A minibinder against a Thiotrichales nucleotidyltransferase domain protein

The starting design was an 89-residue minibinder that laid two helices against a polymerase beta nucleotidyltransferase domain-containing protein from Thiotrichales. All structures and effects described here were computed, not measured.

Target sequence: MMNTETILTQLKQFKQQYAQQYHLKSLGIFGSHARHQATSSSDIDIFFETDTPNLLTTARLQQELTELLHCRVDLIRLRPSMNPKLKAHIISEAIYV

Starting binder: DDREERIILIIEDKLEDRIYLLRQFRRELREKKVPPKDVKFALKLFKKPADRIERTIDSLDDDDDETEKAREMLQKVKKLIDEIEKDID

This is the structural model for those sequences.
Amino acid sequence: MMNTETILTQLKQFKQQYAQQYHLKSLGIFGSHARHQATSSSDIDIFFETDTPNLLTTARLQQELTELLHCRVDLIRLRPSMNPKLKAHIISEAIYV
Amino acid sequence: DDREERIILIIEDKLEDRIYLLRQFRRELREKKVPPKDVKFALKLFKKPADRIERTIDSLDDDDDETEKAREMLQKVKKLIDEIEKDID
């Protein structure tokens, strides 16, 4: 199981290299890995923001992050139309890279 | 249960965003802005997560209105994917 610090280091490097390709305004983690409470069965909860949401870009991002982290990724796009309770929850736990 | 509520909120958000992205994609496909080979890879990546989401919904309280809403949204996602696959065939 990859620890939180290693996840953050790899995501930071990914963002530095690929933010333009994937149109990323932000990238980070939330959930159990951000709380340091993940188990070996935990998915990695990742959020991102983009001005150009796109199905293909999202699918490629999901695949690349899964390959990068060797773990299942739950990818959520932060946006104004989100349920405000959910958005507040993600932001309260968020660790941006 | 606050934890169960958060799980369902995340599922609803993922499904809502997926519906939005699928509708946008279908429009782009009809406008011939998308290479057909990219379509199959994207749809394949979304089909398997739909199965996981369905299993999670099945583990939740069936009497809950939000669980019923999530199930309806999932069926809408499945229908959109089927329609897109027919459009490219």
């Amino acid at each position: 199981m990859m620890n939180t610090e290693t996840i953050l280091t790899q995501l930071k490097q990914f963002k530095q290299q690929y933010a333009q390709q994937y149109h990323l305004k932000s990238l980070g983690i939330f959930g159990s890995h951000a709380r340091h409470q993940a188990t070996s069965s935990s998915d990695i909860d990742i959020f991102f923001e983009t001005d150009t949401p796109n199905l293909l870009t999202t699918a490629r991002l999901q695949q690349e992050l899964t390959e990068l982290l060797h773990c299942r990724v739950d990818l959520i796009r932060l946006r104004p139309s989100m349920n405000p309770k959910l958005k507040a929850h993600i932001i309260s736990e968020a660790i941006y890279v | 249960d606050d934890r169960e509520e958060r799980i369902i909120l995340i599922i609803e958000d993922k499904l809502e965003d997926r519906i939005y992205l699928l509708r946008q994609f279908r429009r782009e496909l009809r406008e011939k802005k998308v290479p057909p080979k990219d379509v199959k890879f994207a749809l394949k990546l979304f089909k398997k997560p739909a199965d996981r989401i369905e299993r999670t919904i099945d583990s939740l309280d069936d009497d809950d209105d939000e669980t019923e809403k999530a199930r309806e949204m999932l069926q809408k996602v499945k229908k959109l994917i089927d329609e897109i696959e027919k459009d490219i065939d």

On the binder's first helix, D13, K14 and D17 formed salt bridges with target D74, R77 and R79, while L21, L22 and F25 gathered around target L55. The second helix covered target L56 and A59, with salt bridges on either side. Below, residues belong to the binder unless marked as the target's, and the baseline is the best design at that point.

The first mutant combined L9M and E28L. L9 had grazed target N83, K85 and L86, and E28 had grazed target N54. Computationally, it bound comparably to the starting design, which remained the baseline. M9 settled against target K85, apparently adding little.

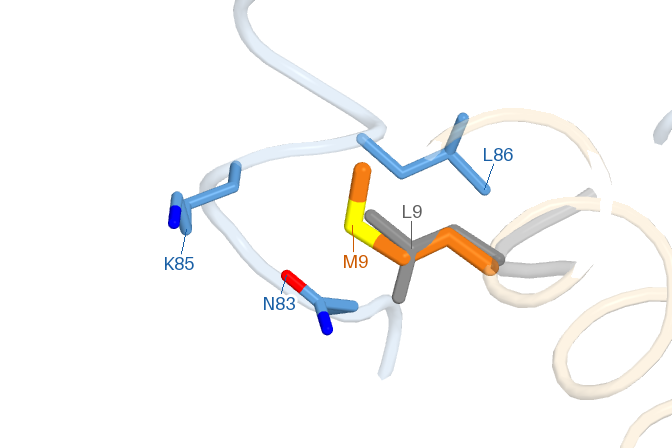
L9M beside target N83, K85 and L86, with the old side chain gray, the new one orange and target residues blue. Each close-up shows one of several predicted models, with close polar atoms joined by dashes; the text goes by what most predictions agree on, which may be fewer bonds.

L21V and A42N altered a leucine touching target P53, N54, L55 and T58 and an alanine resting on target L56. Predicted affinity came out far behind the baseline. V21 reached only target L55, and N42 hardly met target L56, suggesting that both helices had lost nonpolar packing.

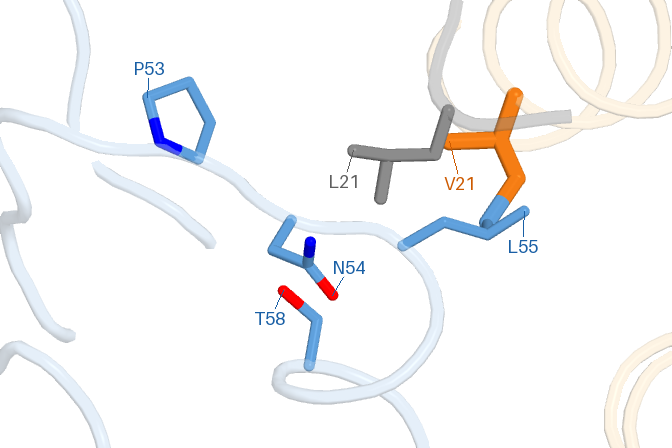
L21V with target P53, N54, L55 and T58.

Q24V came with V34F. Q24 had hydrogen-bonded to the backbone of target P53, and V34, in a loop, had brushed target L56. The mutant was expected to test level with the baseline. The hydrogen bond vanished and F34 packed against target L56, changes that were either minor or mutually offsetting.

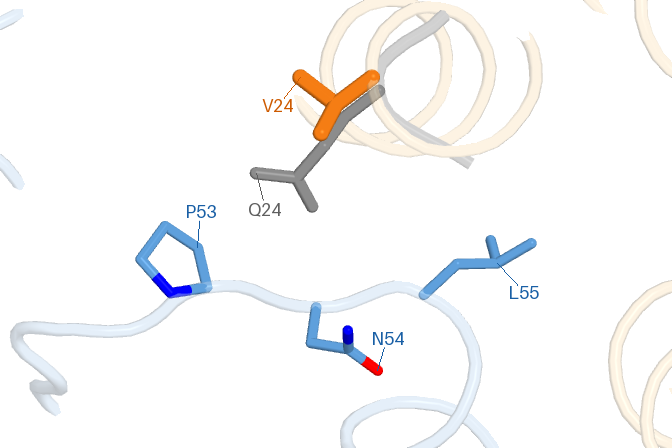
Q24V near target P53, N54 and L55.

L45V and F46Y changed second-helix neighbors that both lay on target A59, with F46 also touching target L55. The pair boosted predicted binding and entered the baseline. V45 additionally reached target Q62, Y46 kept the ring's contacts, and F41 met target L56. The helix may have seated better, though neither mutation could be credited alone.

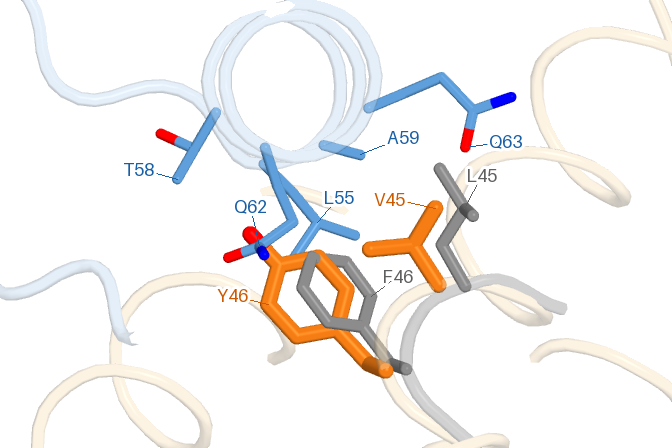
L45V and F46Y facing target L55, A59 and Q62.

E5T and Y46E replaced a salt-bridge partner of target K85 and the ring lying on target L55 and A59. In the calculation, this binder compared unfavorably with the baseline. The bridge disappeared, and E46 retained only target L55. A carboxylate probably suited that nonpolar surface poorly, although the lost bridge could also have mattered.

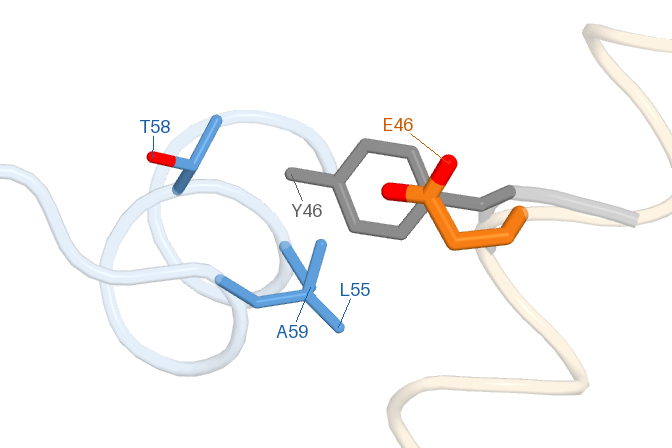
Y46E with target L55, T58 and A59.

D17M was paired with R52Y. D17 had bridged target R77 and R79, while R52 had bridged target D43 and lain against target R72. Modelled affinity fell behind the baseline. M17 still touched target R79 and Y52 skimmed target R72, but neither could supply the charge pairing, a likely source of the loss.

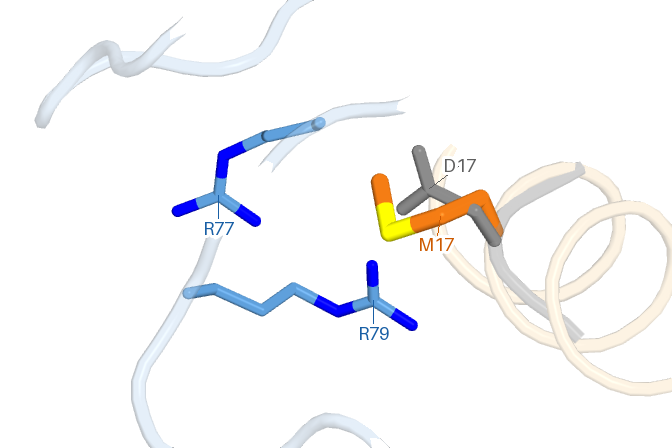
D17M beside target R77 and R79.

E5L and F25L changed residues contacting target K85 and L55, respectively. The prediction was that this mutant would trail the baseline. L25 still met target L55, but L5 had no stable partner, and the bridge from R52 to target D43 was lost. Either the smaller side chain at 25 or the missing salt bridges could have been responsible.

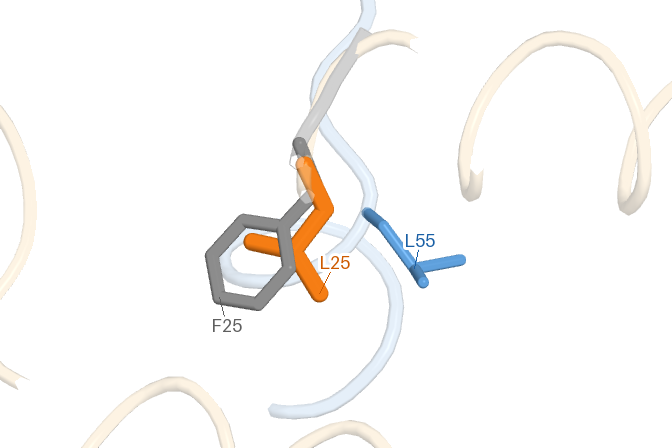
F25L against target L55.

L9Q and D17S replaced a leucine at the interface's edge and the aspartate engaging target R77 and R79. Together they reduced predicted binding. Q9 stayed as peripheral as the leucine, whereas S17 scarcely reached the arginines, again suggesting a need for negative charge at 17.

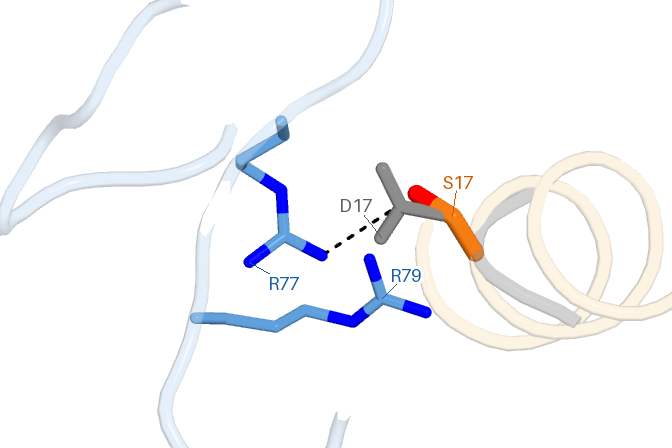
D17S with target R77 and R79.

L22K and Q24E altered a leucine on target L55 and the glutamine bonded to the backbone of target P53. Computationally, the mutant bound far less favorably than the baseline. K22 remained against target L55, and E24 made no lasting contact. Holding a charge against a leucine, partly away from water, was plausibly the larger cost.

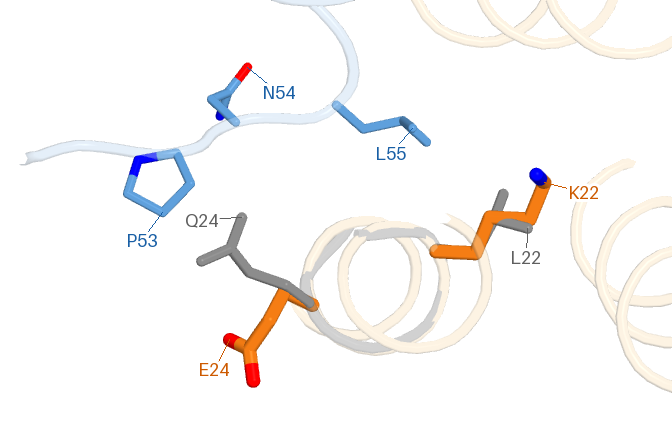
L22K and Q24E near target P53, N54 and L55.

I10W accompanied R52Q. I10 had lightly touched target I76 and L86, and R52 had paired with target D43. Predicted affinity came out behind the baseline. W10 packed against target F30, I76, L86 and I90, while Q52 disengaged. The added packing was perhaps a poor fit, or too little to repay the lost salt bridge.

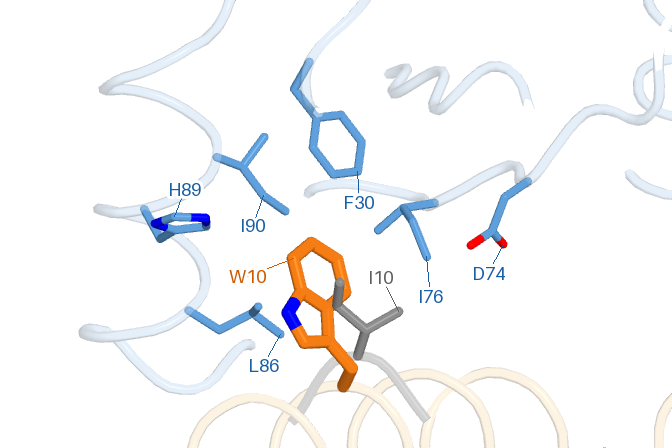
I10W among target F30, I76, L86 and I90.

R6I and A42S changed residues resting on target H89 and L56, respectively. The mutant was expected to bind less well than the baseline. I6 kept its partner, S42 shifted to target L55, and D13 lost its backbone hydrogen bond with target R79. As with asparagine, a polar group at 42 may have been unwelcome among the target's leucines.

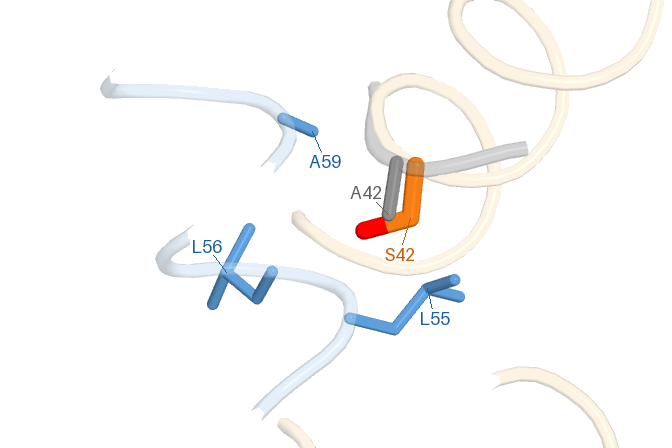
A42S with target L55, L56 and A59.

I10R and P49I replaced the isoleucine skimming target I76 and L86 and a second-helix proline with no regular partner. They strengthened predicted binding, and both were carried forward. R10 lay on target F30 and formed salt bridges with target D45 and D74, while I49 met target Q62. Pairing with the acidic strand residues probably helped, as may removing a proline from a helix, but the contributions were not separated.

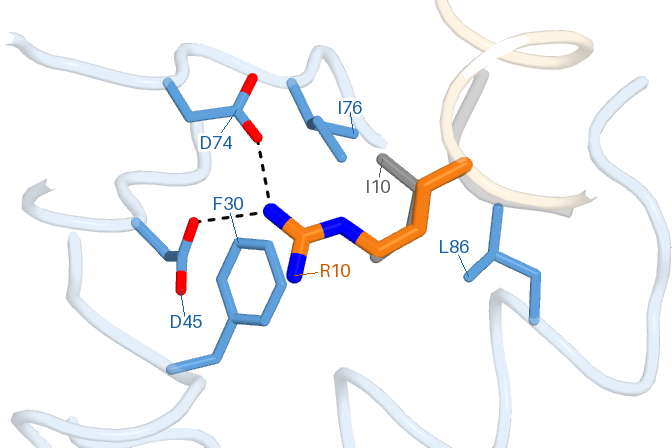
I10R with target F30, D45 and D74.

R6I was then combined with T56G, at positions that had no steady hold on the target in this baseline. Computed binding was comparable, and neither was kept. I6 touched target H89 without evident benefit. Its tolerance here hinted that A42S had caused the earlier loss.

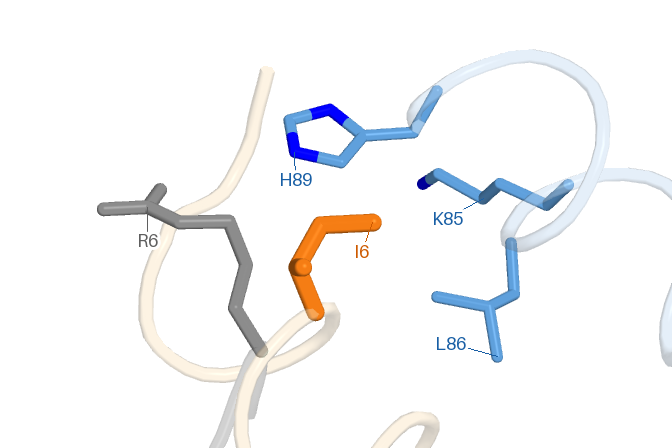
R6I near target K85, L86 and H89.

R10Q and L22D changed the arginine bridging target D45 and D74 and the leucine on target L55. Modelled affinity dropped far behind the baseline. Q10 hydrogen-bonded to both aspartates in place of the salt bridges, and D22 stayed against target L55. The resemblance to the L22K mutant suggested that either charge was costly at 22.

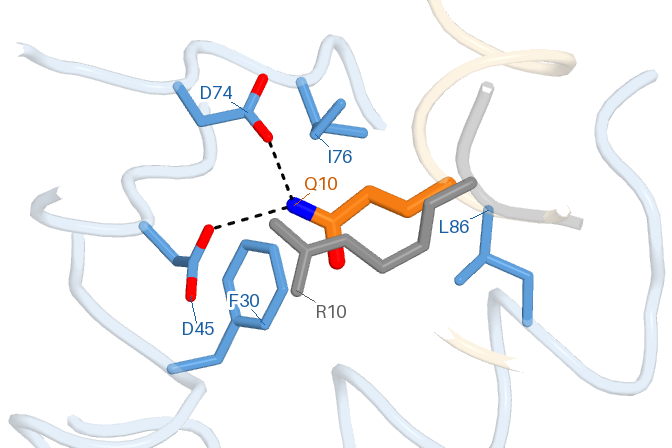
R10Q beside target F30, D45 and D74.

Y20D and Y46L replaced two tyrosines, the first on target P53, the second by now both packed against target L55 and A59 and hydrogen-bonded to their backbone. The prediction put the mutant level with the baseline, which stood. D20 lost contact and L46 only grazed target L55. The contacts did not explain why this cost so little.

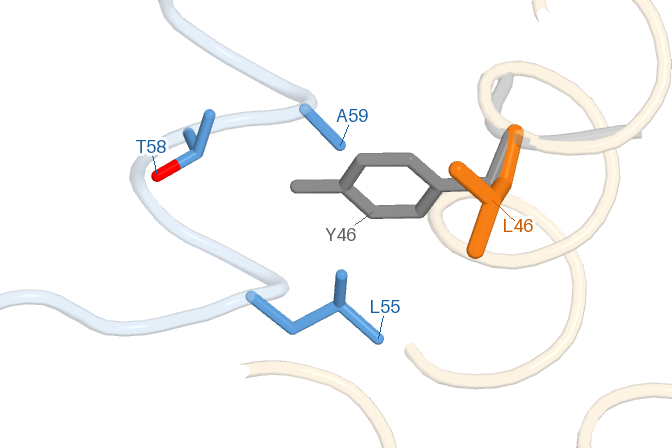
Y46L facing target L55, T58 and A59.

E16D and L22Q altered a glutamate just reaching target R79 and S81 and the leucine on target L55. They left predicted binding about as it was and were not adopted. D16 gained a salt bridge with target R79, and Q22 preserved the contact with target L55. Position 22 seemed to accept a neutral polar group, unless the new bridge masked a loss.

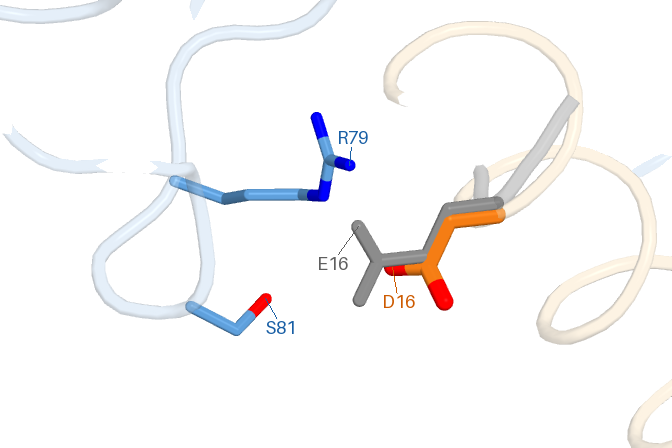
E16D near target R79 and S81.

R10H came with Q24E. R10 had engaged target F30, D45 and D74, while Q24 now only brushed target P53 and N54. Computationally, this binder matched the baseline without replacing it. H10 retained target F30 and hydrogen-bonded to target D74, apparently an adequate substitute. E24 had no stable contact, and its tolerance further implicated L22K in the earlier large loss.

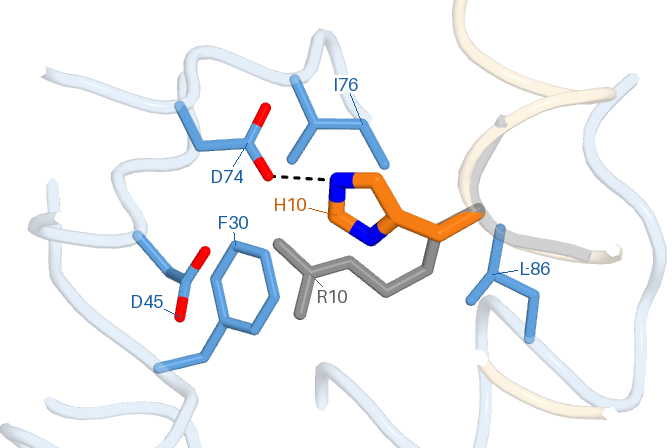
R10H with target F30, D45 and D74.

L9K and D13P changed a leucine grazing target N83 and L86 and an aspartate that touched target L86 and held target R79 by a salt bridge and a backbone hydrogen bond. Predicted affinity came out far behind the baseline. The pose shifted, K9 found no partner, P13 made only glancing contact, and R10 left target F30, D45 and D74. Proline probably distorted the first helix as well as removing an anchor.

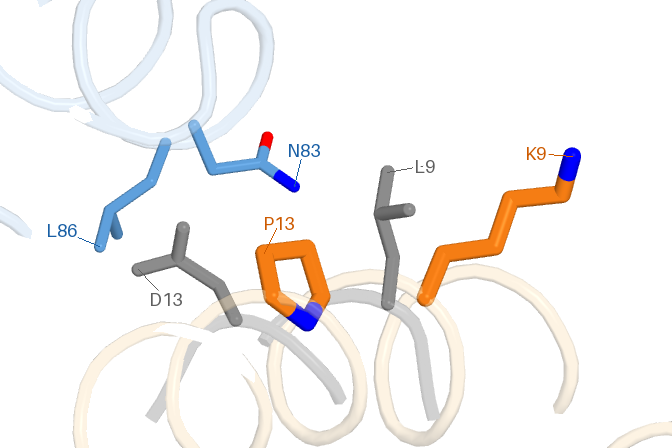
D13P and L9K near target N83 and L86, with the old binder laid onto the new pose.

The best design overall carried I10R, L45V, F46Y and P49I. Its interface was modelled with confidence, and it was predicted to bind better than the start.

Final binder: DDREERIILRIEDKLEDRIYLLRQFRRELREKKVPPKDVKFALKVYKKIADRIERTIDSLDDDDDETEKAREMLQKVKKLIDEIEKDID

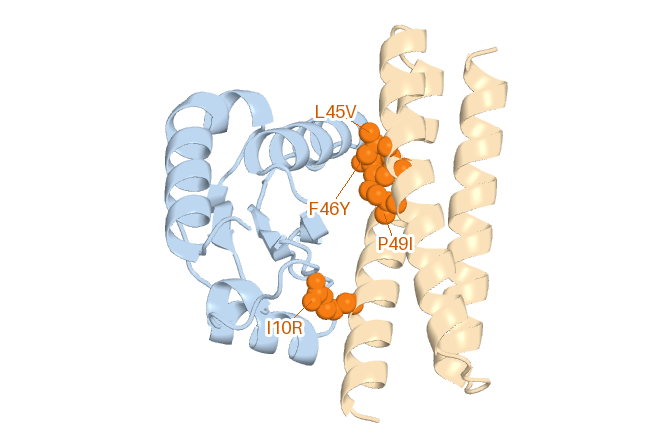
The final complex, with the target pale blue, the binder pale orange and side chains that differ from the start as orange spheres.

The predictions favored a binder matched to two kinds of surface. On the charged one, they favored aspartates at 13 and 17 facing target R79 and R77, and arginine or histidine at 10, able to lie on target F30 while bonding to target D74. R52, opposite target D43, also seemed worth keeping. On the nonpolar surface around target L55, L56 and A59, they favored leucine at 21, an uncharged residue at 22 and alanine at 42, with V45 and I49 extending the packing to target Q62. Positions 20 and 24 were more permissive, and 46 did not require a ring.

The changes to avoid were proline at 13, loss of the acid at 17, either charge at 22 and, less certainly, polar groups at 42, an acid at 46 or loss of E5 or F25. Because mutations came in pairs, each of these preferences remained an inference.